# Side-chain swaps in a minibinder for Stage II sporulation protein P

The target is the bacterial Stage II sporulation protein P.

Target sequence: MEKDASAPQILIYHTHSREAFADSVPGERSDTIVGVGDELTRILTEDYGYNVLHHTAQYDTVRDEAYGNSLPEITRILEENPSIQVVIDLHRDAGGADRATTVEVNGKKTARFMFFNGISRSRKNGDIAYLYNPNLKGNLAFSFQMQAFAGEYYPGLTRRIYIKQYRFNMHLKERTLLIELGDENNTVQEAKNACYPIAHLLDLVLSGQTP

Starting binder sequence: NLLKYFLKAAIQMAKEMKKDDDVDDDDFEILIFLLDLLAEDVDDKEYRKFFKDAEKQVSKFAKKKANGKDVDSEKFTRFLRSIIKVAKKLLKKQ

The two are predicted to dock like this:
Amino acid sequence: MEKDASAPQILIYHTHSREAFADSVPGERSDTIVGVGDELTRILTEDYGYNVLHHTAQYDTVRDEAYGNSLPEITRILEENPSIQVVIDLHRDAGGADRATTVEVNGKKTARFMFFNGISRSRKNGDIAYLYNPNLKGNLAFSFQMQAFAGEYYPGLTRRIYIKQYRFNMHLKERTLLIELGDENNTVQEAKNACYPIAHLLDLVLSGQTP
Amino acid sequence: NLLKYFLKAAIQMAKEMKKDDDVDDDDFEILIFLLDLLAEDVDDKEYRKFFKDAEKQVSKFAKKKANGKDVDSEKFTRFLRSIIKVAKKLLKKQ
Repeated sequence: MEKDASAPQILIYHTHSREAFADSVPGERSDTIVGVGDELTRILTEDYGYNVLHHTAQYDTVRDEAYGNSLPEITRILEENPSIQVVIDLHRDAGGADRATTVEVNGKKTARFMFFNGISRSRKNGDIAYLYNPNLKGNLAFSFQMQAFAGEYYPGLTRRIYIKQYRFNMHLKERTLLIELGDENNTVQEAKNACYPIAHLLDLVLSGQTP
Repeated sequence: NLLKYFLKAAIQMAKEMKKDDDVDDDDFEILIFLLDLLAEDVDDKEYRKFFKDAEKQVSKFAKKKANGKDVDSEKFTRFLRSIIKVAKKLLKKQ
């Protein structure tokens, strides 16, 4: 992918924009996954020269409706911005007692993260027709490239790739990535620290490097 | 083009499962899915048959483990090495 700051190249958005961290102030959006998205946007823009559209609208007023609420709006954004080749749905994972760990990266406590793939497929029945994903192979290729580079440059920083049978709006682009960054027991700064390795890994993949 | 990334992913997954004494159900699900995807995407009839057969074998092992049955771990380790070797050979042709 060429770097071209004349139009948006990367969309970052949040199906669950209210996802927050252990030290977040209630009601303060800059302390949620949205604030982490701002940091990733800054690094990708300032350090790597990508044009990033950070879409911060809220879709999770009713949590079970969030994927349905976001789909028409993100679809419209992609239609209006055909220069976007990469879509990132940035999340914070649900709490689990043993997932609040960090890894030290360049002297900073850094939240771990995971690449999540909704494949719209089961071993029993093959494709799930009502949740069709024509971009499944592209999504998986992108996730596995990210995972392979993460294992090379940042041992222990990623959790293993998660694969689930539903779509999770992964059909929107070939290079659609769903990232679960930290969990509710991480600090917001630990999550922001992860934006540096995430941006590095993205640049490796998007510049045509092969792991 | 995409085939080489799926091959690399399958190689890495099989290597990780080979090193880990306690492979969980998600590991099996991912490897099984990758082998099935490779079987769909590979044009060469011999490689396609290998990946189809490999998917069936990993699935059988996964079912035995899930049912609490004894499994031949040495046999499974050799089988994972076979997957790695074949996938690496095909990757060199890409």

All structures and effects here come from comparing computed predictions, and none is measured.

## The two helices and their connecting loop

Do the binder swaps Ala9 to Leu, in helix 1, and Phe33 to Tyr, in helix 2, weaken the interaction?

Result: No, the predicted interaction is essentially unaffected, and the starting design remains the incumbent, the best design so far. Ala9 rests against target Phe144, whereas leucine only grazes it and its neighbours. Tyr33 keeps target Ile119 and Leu136 but loses Arg121 and Leu140. The swaps could be individually neutral or could offset each other.

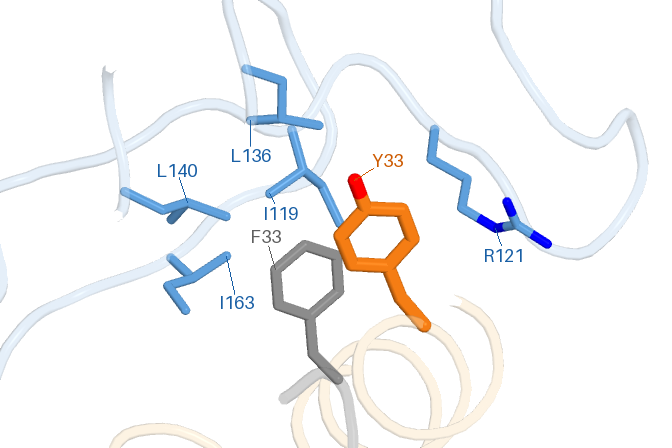
Phe33 to Tyr, with the old side chain gray, the new one orange, and target Ile119, Arg121, Leu136, Leu140 and Ile163 blue. Only one of the repeated predictions is pictured each time, with dashes for its possible hydrogen bonds; a bond that most other predictions lack is treated as absent in the text.

How would you rate binder Asp26 to Asn, in helix 2?

Result: Beneficial to predicted binding, most likely, and this variant becomes the incumbent. Aspartate hardly reaches target Tyr162. Asparagine lies against it and hydrogen bonds to the backbone of target Ile161, while binder Asp20 gains a salt bridge to target Arg160. An amide can donate hydrogen bonds that a carboxylate cannot, though shedding a negative charge may matter as much.

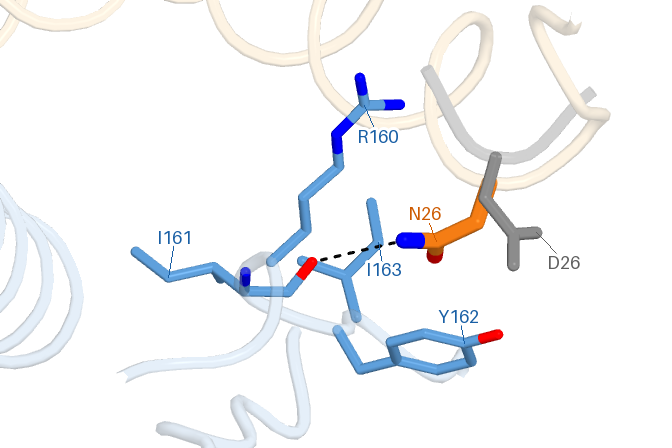
Asp26 to Asn beside target Arg160, Ile161, Tyr162 and Ile163.

What does Asp22 to Pro, in the binder's loop, do to complex formation?

Result: It is predicted to leave complex formation unaffected, so the incumbent stays. Neither residue holds a steady contact with the target, which may explain why a rigid proline matters so little.

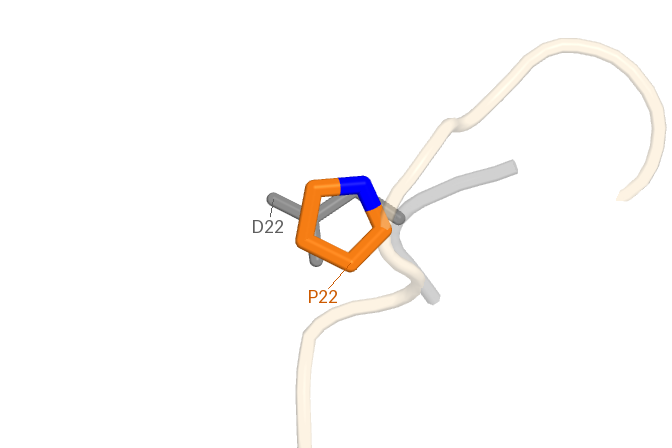
Asp22 to Pro, with no target residue near enough to draw.

## Helix 2 and the target's strand

How do Asn26 to Val and Ile30 to His, both in binder helix 2, affect recognition of the target?

Result: Predicted recognition suffers badly, and both swaps are dropped. In the incumbent, Asn26 bonds to the target backbone and Ile30 sits against target Ile161 and Ile163. The variant has no reliably placed complex, so its contacts cannot be read. Valine lacks the amide and histidine brings polarity to a greasy site, but either or both could be responsible.

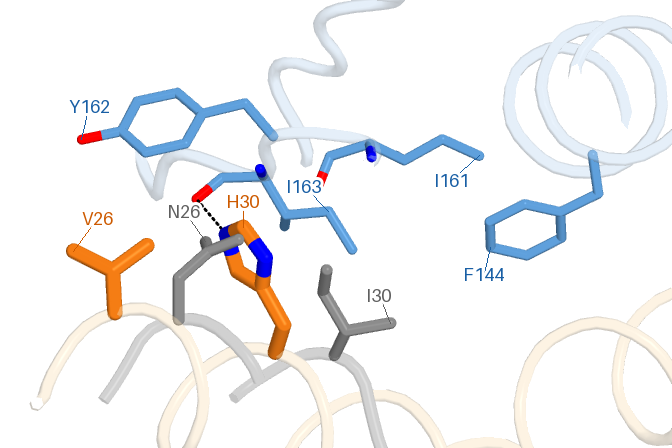
Ile30 to His and Asn26 to Val near target Phe144, Ile161, Tyr162 and Ile163.

In which direction do Glu29 to Asp and Ile30 to Leu, in the same helix, push binding?

Result: Upward, by prediction, and both swaps enter the incumbent. The shorter Asp29 retains glutamate's salt bridge to target Arg123 and its contact with Ile163. Leu30 keeps target Ile161 and Ile163 and also reaches Phe144. Fuller coverage of this hydrophobic patch is a plausible cause, although neither swap is tested alone.

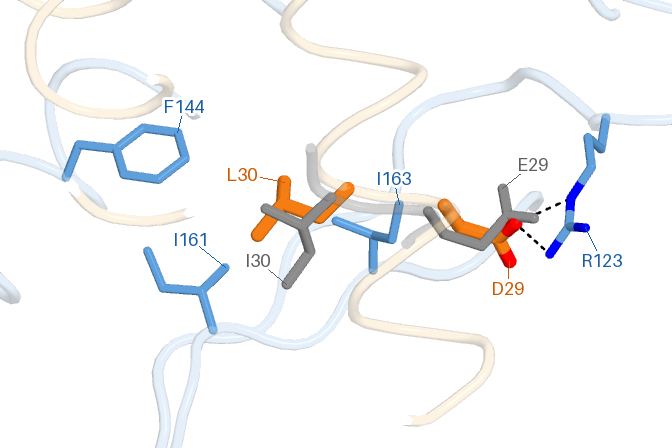
Ile30 to Leu and Glu29 to Asp with target Arg123, Phe144, Ile161 and Ile163.

## Across the target's helix, strand and loops

Does Leu2 to Ile, at the start of binder helix 1, weaken the interaction?

Result: No, the modelled interaction is about the same, and Leu2 stays. Leucine leans on target Lys137, and isoleucine touches Ala141 as well. The extra contact brings no evident gain.

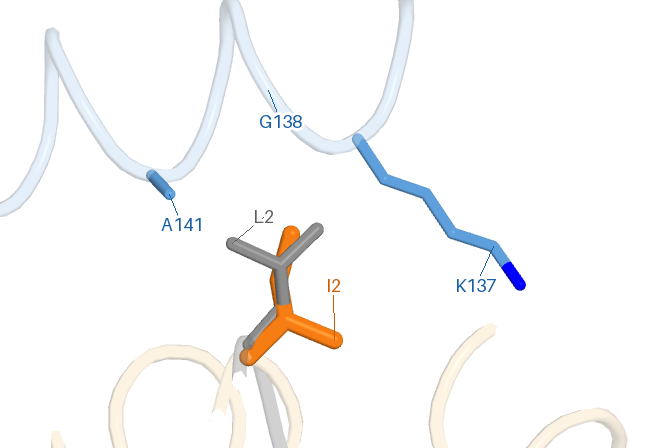
Leu2 to Ile beside target Lys137, Gly138 and Ala141.

How does Leu34 to Ile, in binder helix 2, rate as a modification?

Result: Neutral for predicted binding, most likely, so Leu34 is retained. Both isomers meet target Phe144, suggesting that this side of the ring accepts either hydrophobic shape.

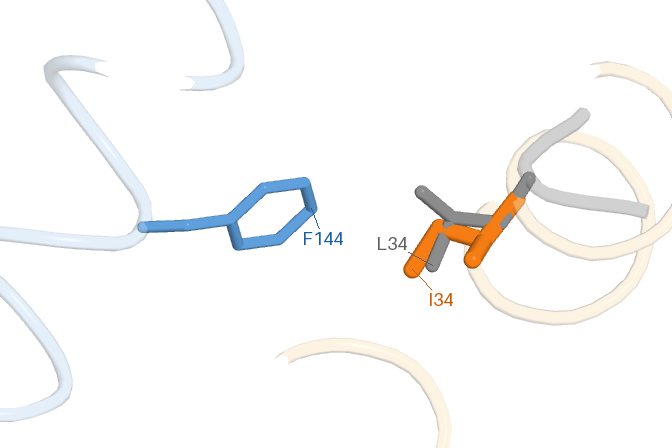
Leu34 to Ile next to target Phe144.

What would you predict for complex formation with Leu30 to Gln and Glu40 to Arg, both in binder helix 2?

Result: Complex formation is predicted to be strongly disfavoured, and the incumbent stands. Gln30 touches target Tyr162 and Ile163 but gives up leucine's contacts with Phe144 and Ile161. Arg40 trades glutamate's salt bridge to target Lys137 for one to Asp127, and places positive charge near Arg121. Binder Asn26 also loses its hydrogen bonds to the target backbone. Poorer hydrophobic packing and charge repulsion may both contribute.

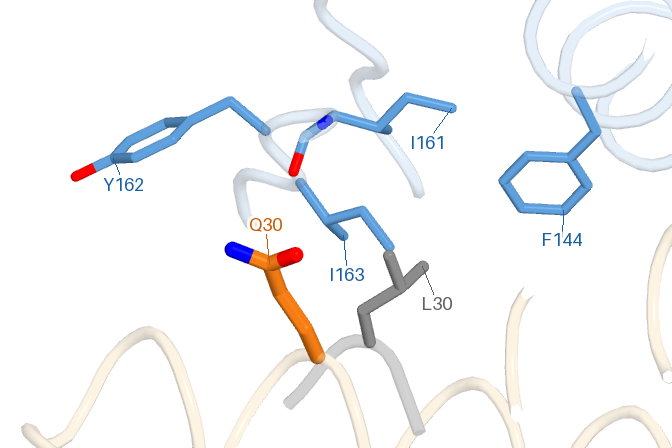
Leu30 to Gln among target Phe144, Ile161, Tyr162 and Ile163.

What effect does binder Asn26 to Arg have on recognition?

Result: Predicted recognition looks essentially the same, and Asn26 stays. Arginine still lies against target Tyr162 but lacks asparagine's hydrogen bonds to the backbone of Ile161 and Ile163. Those bonds therefore seem dispensable, and the earlier gain at this position may owe more to removing aspartate's charge.

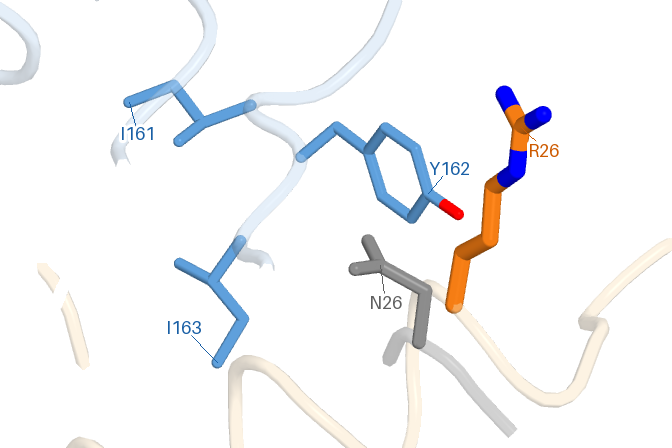
Asn26 to Arg alongside target Ile161, Tyr162 and Ile163.

Which way does Asp22 to Gln, in the binder's loop, move binding?

Result: Nowhere; predicted binding stays put, as does the incumbent. Asp22 now just brushes target Arg160, and glutamine has no lasting contact. As with proline, the position appears to contribute little.

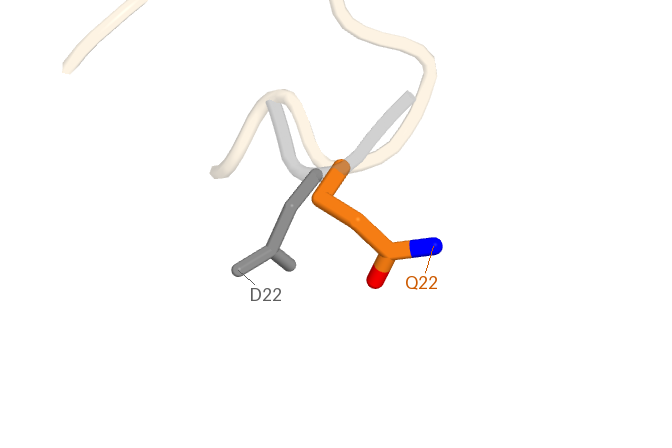
Asp22 to Gln, with no target residue close enough to show.

## Around target Lys137 and Phe144

Does Phe6 to Tyr, in binder helix 1, weaken the interaction?

Result: Yes, it weakens the predicted interaction, and the swap is discarded. Phenylalanine rests on target Lys137, whereas tyrosine contacts Phe144 instead. The added hydroxyl may make the ring too long or too polar to sit against the lysine's hydrocarbon stem.

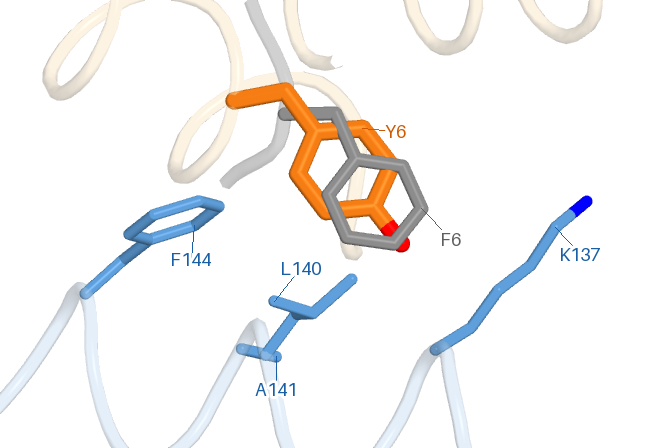
Phe6 to Tyr near target Lys137, Leu140, Ala141 and Phe144.

How would you rate Tyr5 to Leu together with Met13 to Gln, both in binder helix 1?

Result: Most likely beneficial to predicted binding, and the pair is carried forward. Leu5 preserves tyrosine's contacts with target Ala141 and Gln145 and adds Phe144, perhaps fitting the helix surface more closely. Position 13 has no steady target contact before or after, but an indirect contribution cannot be excluded.

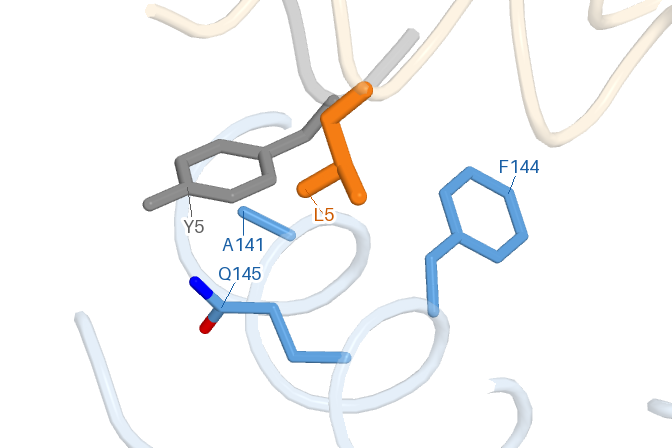
Tyr5 to Leu against target Ala141, Phe144 and Gln145.

What does Phe33 to Ile, in binder helix 2, mean for complex formation?

Result: Complex formation is predicted to be favoured, and Ile33 joins the incumbent. Phenylalanine spans target Ile119, Arg121, Leu136, Leu140 and Ile163, while isoleucine touches only Arg121 and Leu140. Elsewhere, binder Phe6 reaches target Ala141, and binder Asp25 gains a salt bridge and a backbone hydrogen bond with target Arg123. A smaller hydrophobic residue may let the surrounding surfaces settle together.

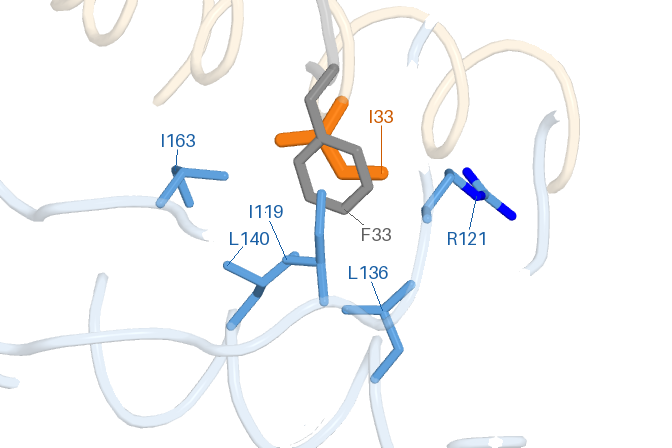
Phe33 to Ile among target Ile119, Arg121, Leu136, Leu140 and Ile163.

How does binder Phe6 to Met affect recognition?

Result: Predicted recognition improves, making this variant the incumbent. Methionine keeps target Lys137 but releases the ring's contacts with Ala141 and Phe144. Binder Gln12 and Gln13 now meet Phe144, and Gln12 also reaches target Ala148, although binder Leu5 leaves Phe144 and Asp25 loses Arg123. Taken with the tyrosine variant, this suggests that a slim, flexible side chain lets helix 1 seat better.

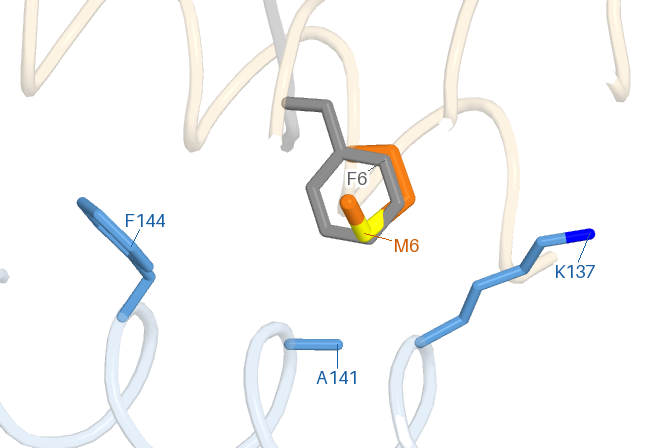
Phe6 to Met beside target Lys137, Ala141 and Phe144.

In which direction does Ala9 to Val, in binder helix 1, push binding?

Result: Sharply downward, by prediction, so Ala9 stays. Both residues touch target Phe144, but with valine, binder Met6 loses target Lys137 and binder Gln12 loses Phe144 and Ala148. Size alone is a doubtful explanation, since leucine was tolerated in an earlier paired variant. Valine's branch next to the backbone may instead disturb the helix or its seating.

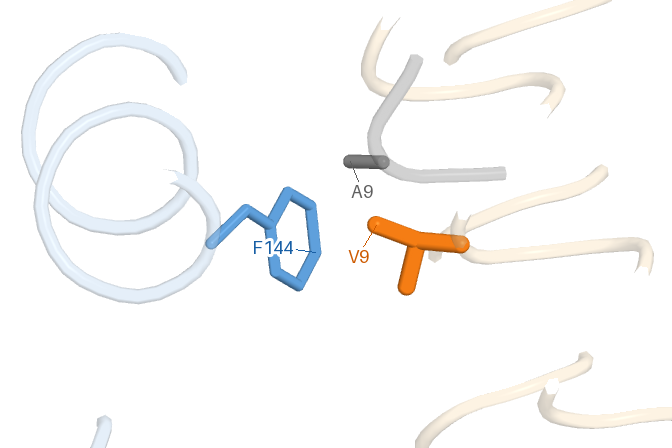
Ala9 to Val facing target Phe144.

Do Asp27 to Tyr and Ile33 to Asp, both in binder helix 2, weaken the interaction?

Result: Yes, the predicted interaction is far weaker, and neither swap is kept. Tyr27 still touches target Arg160 but cannot form aspartate's salt bridge. Asp33 meets target Ile163 in place of isoleucine's partners, now Arg121 and Leu136, and binder Met6 and Gln12 lose their contacts too. Both the lost charge pair and a carboxylate in hydrophobic surroundings could be costly.

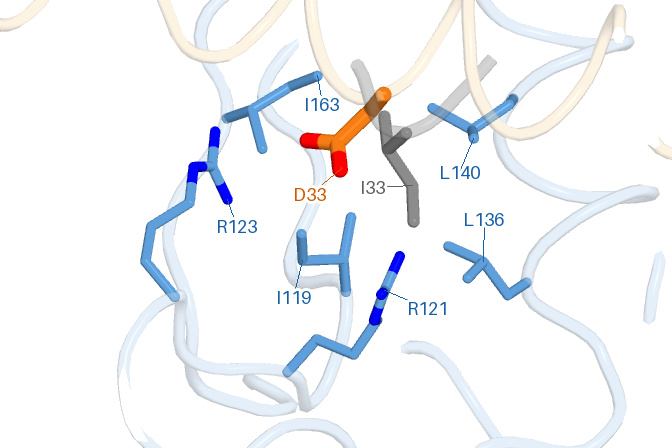
Ile33 to Asp among target Ile119, Arg121, Arg123, Leu136, Leu140 and Ile163.

## What the target wants from a binder

The best design overall combines Tyr5 to Leu, Phe6 to Met, Met13 to Gln, Asp26 to Asn, Glu29 to Asp, Ile30 to Leu and Phe33 to Ile. It is predicted to bind far better than the start, with a confidently modelled interface.

Final binder sequence: NLLKLMLKAAIQQAKEMKKDDDVDDNDFDLLIILLDLLAEDVDDKEYRKFFKDAEKQVSKFAKKKANGKDVDSEKFTRFLRSIIKVAKKLLKKQ

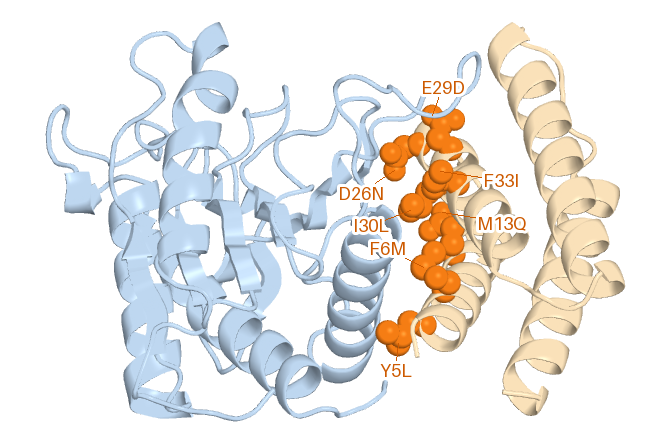
The final complex, with the target pale blue, the binder pale orange and side chains that differ from the start as orange spheres.

The predictions favour nonaromatic, hydrophobic side chains at the centre of the interface. Binder Ala9, Leu30 and Leu34 gather around target Phe144, flanked by Gln12 and Gln13, and Leu30 also covers target Ile161 and Ile163. Binder Leu2, Leu5, Met6, Ile33 and Leu37 extend the packing along target Leu136, Lys137 and Ala141.

Around this centre, the favoured design sets acids against the target's basic residues: Asp20 and Asp27 with Arg160, Asp29 with Arg123, Glu40 with Arg121, and Asp41 with Lys137. Binder position 26, against target Tyr162, does better with asparagine than aspartate and also accepts arginine.

The clearest swaps to avoid in the binder are valine at 9 and tyrosine at 6. The predictions also argue against polar residues at 30, aspartate at 33, valine at 26, tyrosine at 27 and arginine at 40, though each of these appears only alongside another swap.